# Swapping side chains in a minibinder against the SidC carrier domain

The target is the carrier domain of the nonribosomal peptide synthetase SidC from *Aspergillus fumigatus*.

Target sequence: EKALELRTLVLDLVAQTTGQDISVIKPNTSLYTLGLDSLGSMQFLQKLRDKSLHNLSVGDVLQSNTVNGLLTLILNGK

Starting binder: SMVERELGRQIFDTFLQVKRLSKEKGLSPRLRRDAKRALDAFAYHAKRGDPDGMRAAIAALRRVVEQLKAL

This is the structural model for those sequences.
Amino acid sequence: EKALELRTLVLDLVAQTTGQDISVIKPNTSLYTLGLDSLGSMQFLQKLRDKSLHNLSVGDVLQSNTVNGLLTLILNGK
Amino acid sequence: SMVERELGRQIFDTFLQVKRLSKEKGLSPRLRRDAKRALDAFAYHAKRGDPDGMRAAIAALRRVVEQLKAL
């Protein structure tokens, strides 16, 4: 369904941006530990907006600590 | 805040300029490092709610844009 599709998309984009295998990305894994720095965060946001997902601000991405934090913000932003 | 949202828009727009110019001109290791440092500075000041620091970071990234335009 829509929420599951969105979750899969976000995980794919995090994997693409960090170069990590999607299998090592868990909801409570630190974005910092995955290697998502400021440059990666901007690339992630760009890819998200390219998919017409405009729910996240730059502040939201830069202040999120975990994959679950990003997902919560994206899913709540309709 | 509205100010922080606007500054976020500015840094993102400037980042997109760097990407566009880099496709055309290439991005030297030095300029890549400068861009990363500007973005890191923006993130640091955004976490502290420091608009002056955020503006300085935007200016730093804009200098990368200007250097790319000059190539």

Every structure and outcome here is predicted, with no binding measurements involved.

## Round 1: K36D

Problem: Binder Lys36, on helix 2, forms a salt bridge with target Asp37. K36D would impair recognition. True?

Solution: True, predicted recognition is far worse, with no reliable binding pose. Two neighboring negative charges probably repel.

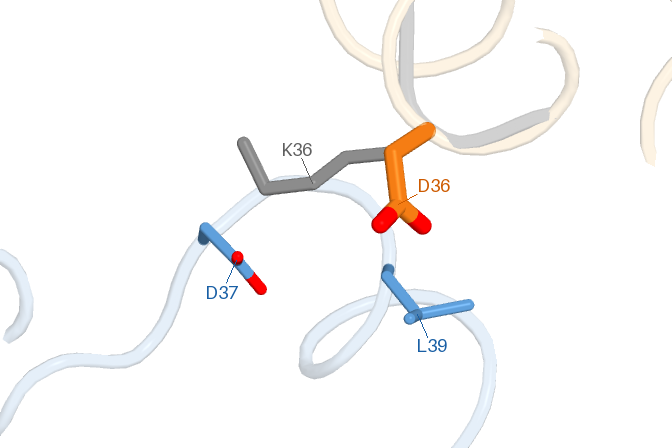
K36D overlaid on the earlier pose near target Asp37 and Leu39, with the old side chain gray, the new one orange and target residues blue. Only one of the repeated predictions is pictured each time, with dashes for its possible hydrogen bonds; the text follows the consensus of the predictions, so the two can differ.

## Round 2: F12Y+H45Y

Problem: Binder Phe12, on helix 1, nestles against target Met42, Leu45, Gln46, Arg49 and Val58; binder His45, on helix 2, makes no lasting contact. Is F12Y+H45Y a weaker or stronger partner?

Solution: Stronger, the prediction says, and it becomes the running best. Tyr12 keeps the same neighbors, Tyr45 stays unengaged, and binder Lys36 gains a backbone hydrogen bond to target Ser38. Neither swap can be credited alone.

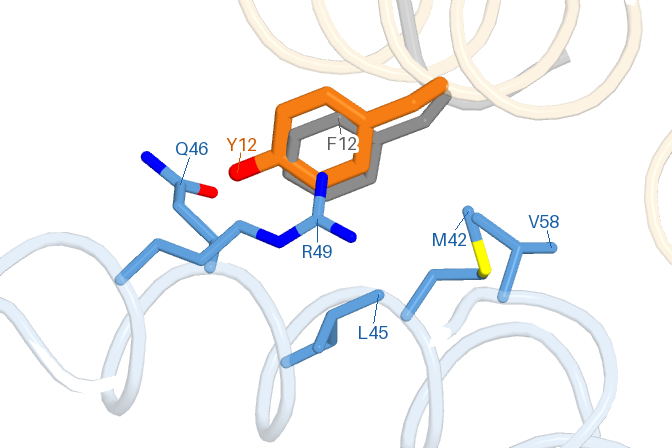
F12Y among target Met42, Leu45, Gln46, Arg49 and Val58.

## Round 3: L39S+A46T

Problem: On binder helix 2, Leu39 rests against target Ser38, Leu39 and Met42, while binder Ala46 grazes target Gln63. How does L39S+A46T compare with the running best?

Solution: It is predicted to underperform badly. Ser39 reaches only target Leu39, and Thr46 brushes target Gly59, Leu62 and Gln63. Lost hydrophobic bulk may be responsible, though the swaps are not separated.

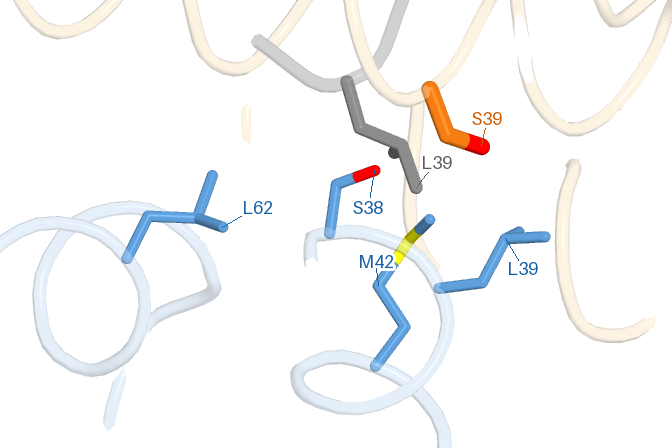
L39S beside target Ser38, Leu39, Met42 and Leu62.

## Round 4: Y12Q+D40E

Problem: Binder Tyr12 covers the patch around target Met42, and binder Asp40, on helix 2, hydrogen-bonds to target Ser38. Claim: Y12Q+D40E binds better. Agree or disagree?

Solution: Disagree; modelled binding is far worse, and the pose is uncertain. Losing the ring, lengthening the acid or both could be responsible.

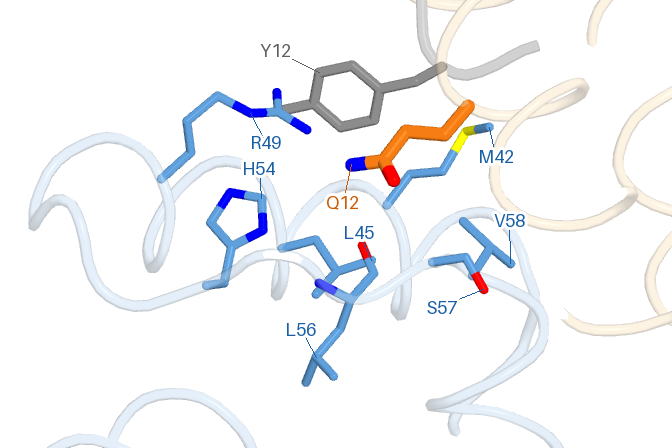
Y12Q with target Met42, Leu45, Arg49, His54, Leu56, Ser57 and Val58.

## Round 5: F15Y

Problem: Binder Phe15, on helix 1, lies against target Leu39, Met42 and Gln43. F15Y would impair recognition. True?

Solution: True, predicted recognition suffers. Tyr15 keeps those neighbors, but binder Tyr12 loses target Met42 and binder Lys36 loses its bond to target Ser38. The added hydroxyl may nudge the binder out of position.

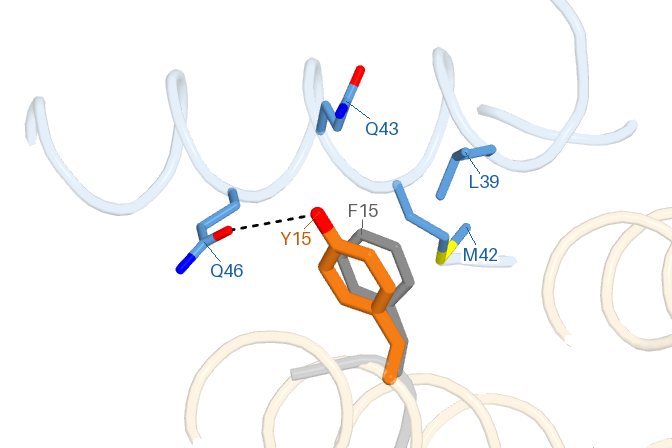
F15Y near target Leu39, Met42, Gln43 and Gln46.

## Round 6: D40F

Problem: Binder Asp40 hydrogen-bonds to target Ser38. Is D40F a weaker or stronger partner?

Solution: Much weaker, by prediction, with no convincing placement. Phenylalanine cannot make that bond and may crowd the small serine.

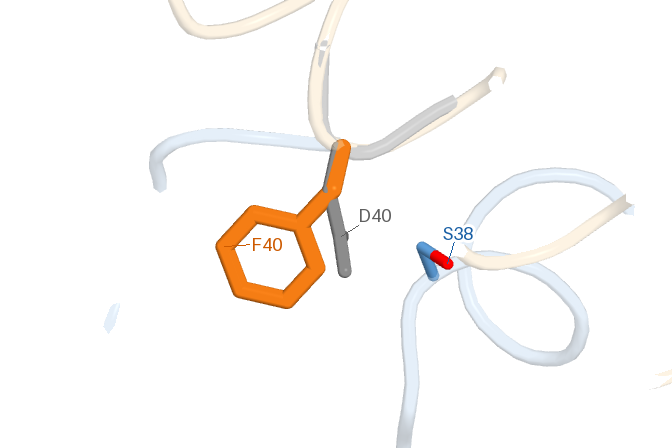
D40F overlaid on the earlier pose beside target Ser38.

## Round 7: L39A+K47H

Problem: Binder Leu39 contacts target Ser38, Leu39 and Met42; binder Lys47, on helix 2, skims target Gln63. How does L39A+K47H compare with the running best?

Solution: It is expected to fall far short, and no dependable pose emerges. Shortening the leucine plausibly leaves a gap, although K47H may contribute.

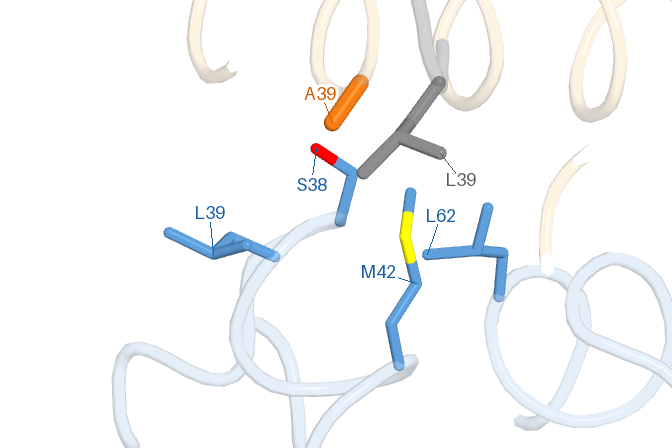
L39A with target Ser38, Leu39, Met42 and Leu62.

## Round 8: L39K

Problem: Binder Leu39 meets target Ser38 and the greasy Leu39 and Met42 beside it. Claim: L39K binds better. Agree or disagree?

Solution: Disagree; computed binding is far worse, without a settled pose. Burying a charge here is probably costly. Together with the serine and alanine variants, this suggests a need for hydrophobic bulk.

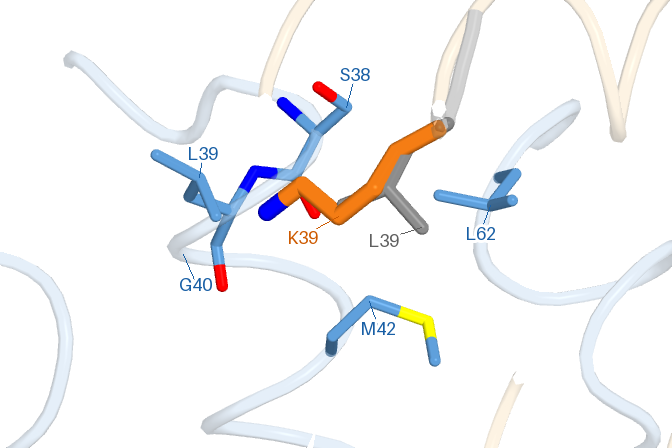
L39K overlaid on the earlier pose near target Ser38, Leu39, Gly40, Met42 and Leu62.

## Round 9: G8E

Problem: Binder Gly8, on helix 1, only just reaches target Val58. G8E would impair recognition. True?

Solution: Not true; predicted recognition improves, and G8E joins the running best. Glu8 leans on target Val58 and hydrogen-bonds to the backbone of target Gly59. Binder Ile11 and Ala35 also pick up target Val58 and Leu39, respectively. The added reach probably helps, and replacing glycine may steady the helix.

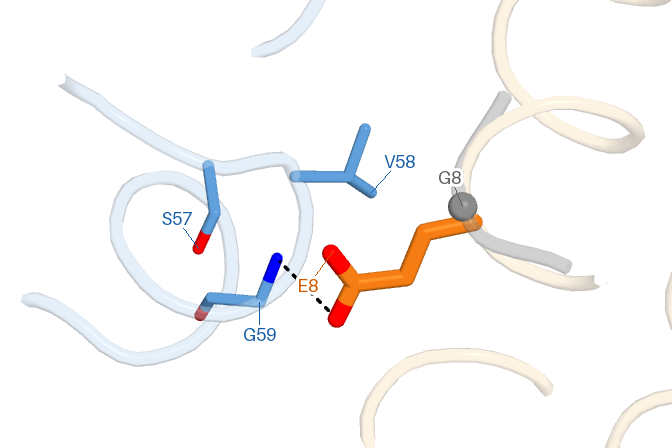
G8E beside target Ser57, Val58 and Gly59.

## Round 10: K36N

Problem: Binder Lys36 touches target Asp37 and Leu39 and makes a backbone hydrogen bond to target Ser38. Is K36N a weaker or stronger partner?

Solution: Apparently neither, in the prediction, so Lys36 stays. Asn36 keeps the packing and hydrogen-bonds to target Asp37 and the backbone of target Ser38 and Leu39. Positive charge seems dispensable if a neutral hydrogen-bond donor replaces it.

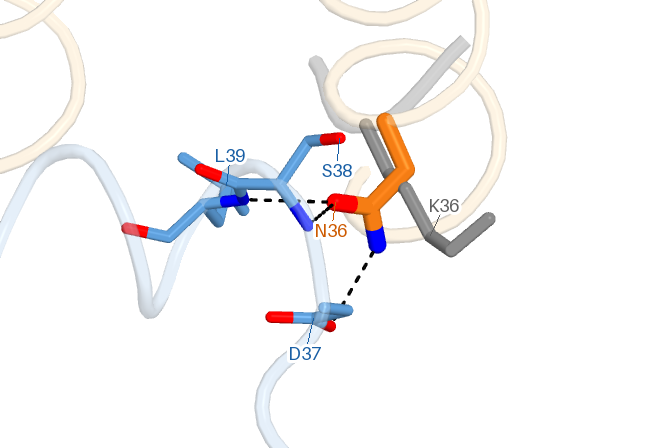
K36N with target Asp37, Ser38 and Leu39.

## Round 11: F15Y+K19D

Problem: Binder Phe15 contacts target Leu39, Met42 and Gln43; binder Lys19, one turn along helix 1, hydrogen-bonds to target Gln46. How does F15Y+K19D compare with the running best?

Solution: It is predicted to trail by a wide margin. Tyr15 retains only target Leu39, Asp19 has no stable partner, and binder Arg32 loses its salt bridge to target Asp37. F15Y alone costs less, so K19D probably adds harm, although that comparison predates G8E.

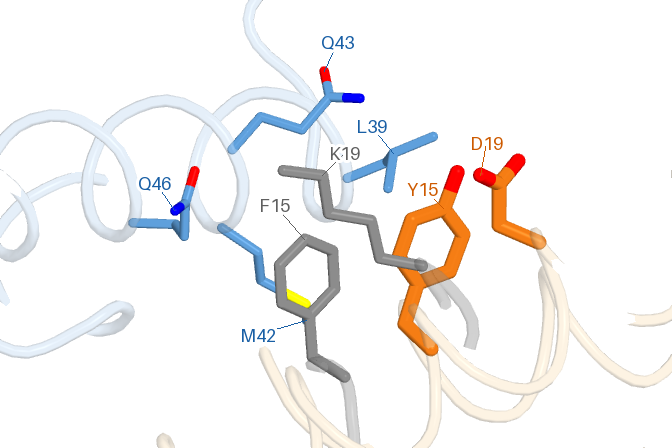
F15Y+K19D near target Leu39, Met42, Gln43 and Gln46.

## Round 12: V3A+K36N

Problem: Binder Val3, early in helix 1, has no consistent target contact; binder Lys36 meets target Asp37, Ser38 and Leu39. Claim: V3A+K36N binds better. Agree or disagree?

Solution: Disagree; predicted binding is about equal, and neither swap is kept. Asn36 repeats its earlier hydrogen bonds and Ala3 stays out of the interface, so V3A looks neutral.

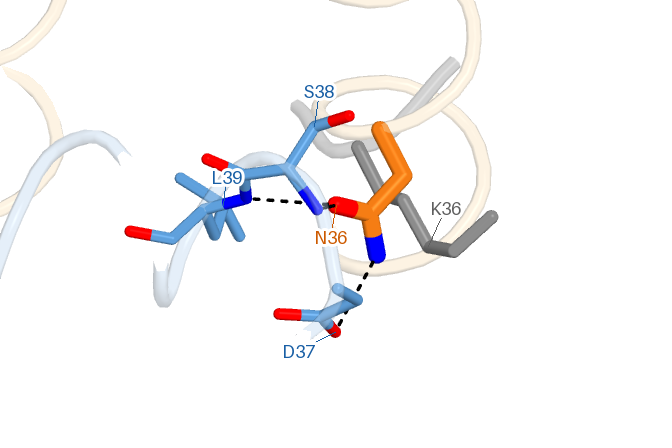
K36N beside target Asp37, Ser38 and Leu39.

## Round 13: Y12H

Problem: Binder Tyr12 sits against target Met42, Leu45, Gln46, Arg49 and Val58. Y12H would impair recognition. True?

Solution: True, modelled recognition drops sharply, leaving no trustworthy pose. Histidine's ring is probably too small and polar for this largely hydrophobic patch.

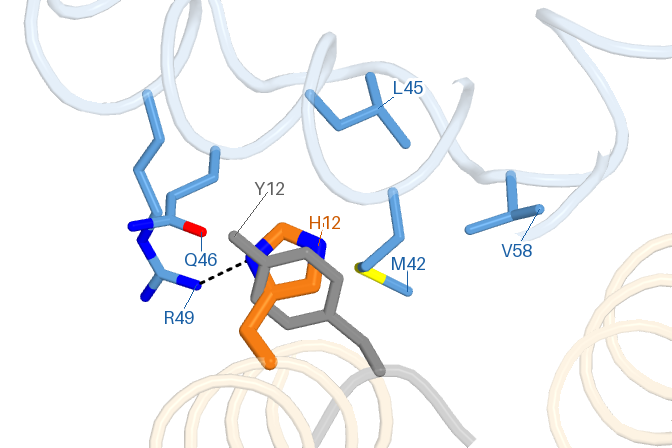
Y12H among target Met42, Leu45, Gln46, Arg49 and Val58.

## Round 14: Y12N

Problem: Binder Tyr12 spans that same patch, from target Met42 to Val58. Is Y12N a weaker or stronger partner?

Solution: Far weaker, as computed, with no clear docking position. A short amide presumably cannot cover the surface that phenylalanine or tyrosine does.

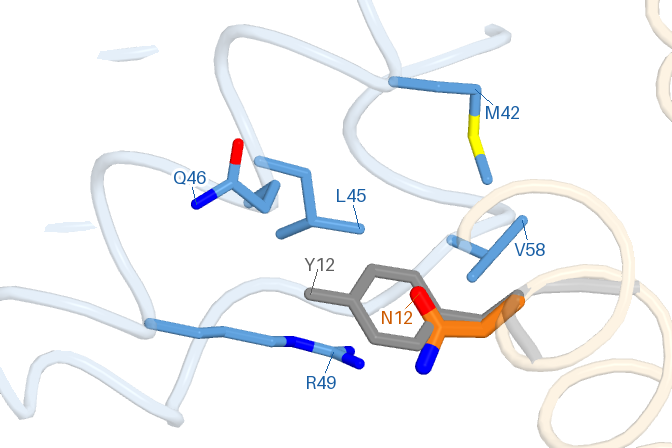
Y12N overlaid on the earlier pose among target Met42, Leu45, Gln46, Arg49 and Val58.

## Round 15: K19M

Problem: Binder Lys19 lies along target Gln46 and hydrogen-bonds to it. How does K19M compare with the running best?

Solution: It is predicted to roughly match it, and Lys19 stays. Met19 rests on target Gln43, while binder Phe15 picks up target Gln46. The new packing may offset the lost bond.

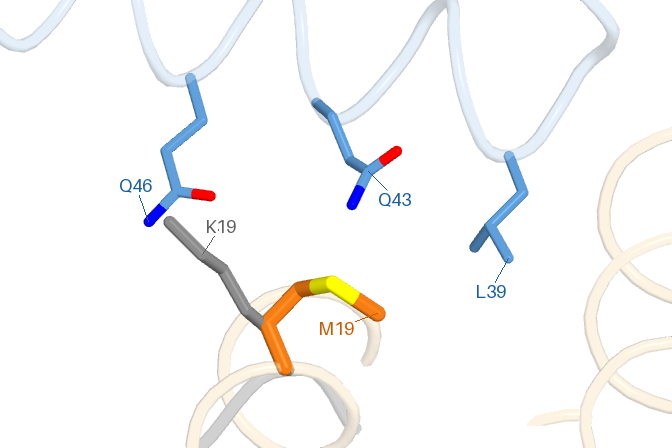
K19M near target Leu39, Gln43 and Gln46.

## Round 16: I11Y

Problem: Binder Ile11, on helix 1, presses against target Val58. Claim: I11Y binds better. Agree or disagree?

Solution: Disagree; expected binding is far worse, and the binder cannot be placed reliably. The ring may be too bulky for this space.

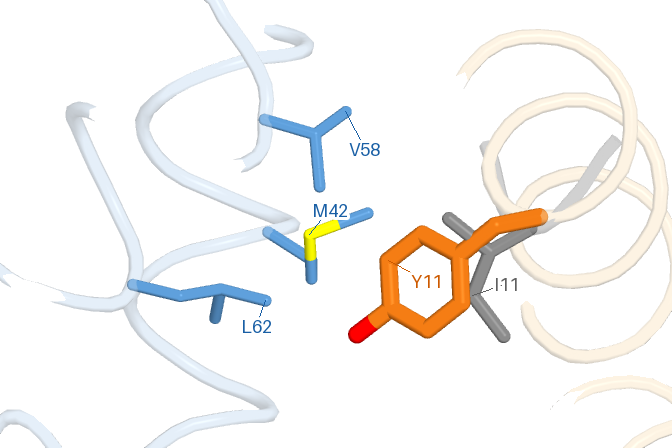
I11Y overlaid on the earlier pose near target Met42, Val58 and Leu62.

## The final design: G8E+F12Y+H45Y

The overall best carries G8E+F12Y+H45Y. It is predicted to be far better than the start, with a confidently modelled interface.

Final binder: SMVERELERQIYDTFLQVKRLSKEKGLSPRLRRDAKRALDAFAYYAKRGDPDGMRAAIAALRRVVEQLKAL

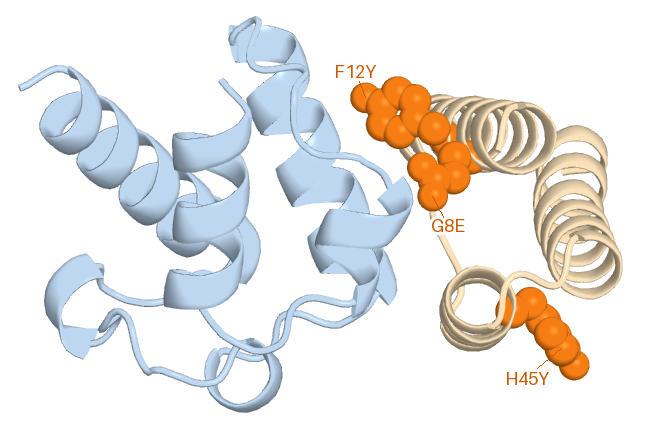
The whole final complex, target pale blue and binder pale orange, with the G8E, F12Y and H45Y side chains as orange spheres.

## What this target wants

The predictions favor a hydrophobic center over target Leu39, Met42 and Val58. On the binder, that means a large aromatic ring at 12, phenylalanine over tyrosine at 15, leucine at 39 and a compact hydrophobic side chain such as isoleucine at 11.

Around that center, they favor hydrogen bonds from binder Glu8 to the backbone of target Gly59, and from binder Asp40 to target Ser38. Binder position 36 accepts lysine or asparagine beside target Asp37, and position 19 accepts the long side chains of lysine or methionine.

On the binder, the predictions argue against aspartate at 36 and probably 19, smaller polar residues at 12, small or charged residues at 39, and bulky rings at 11 or 40.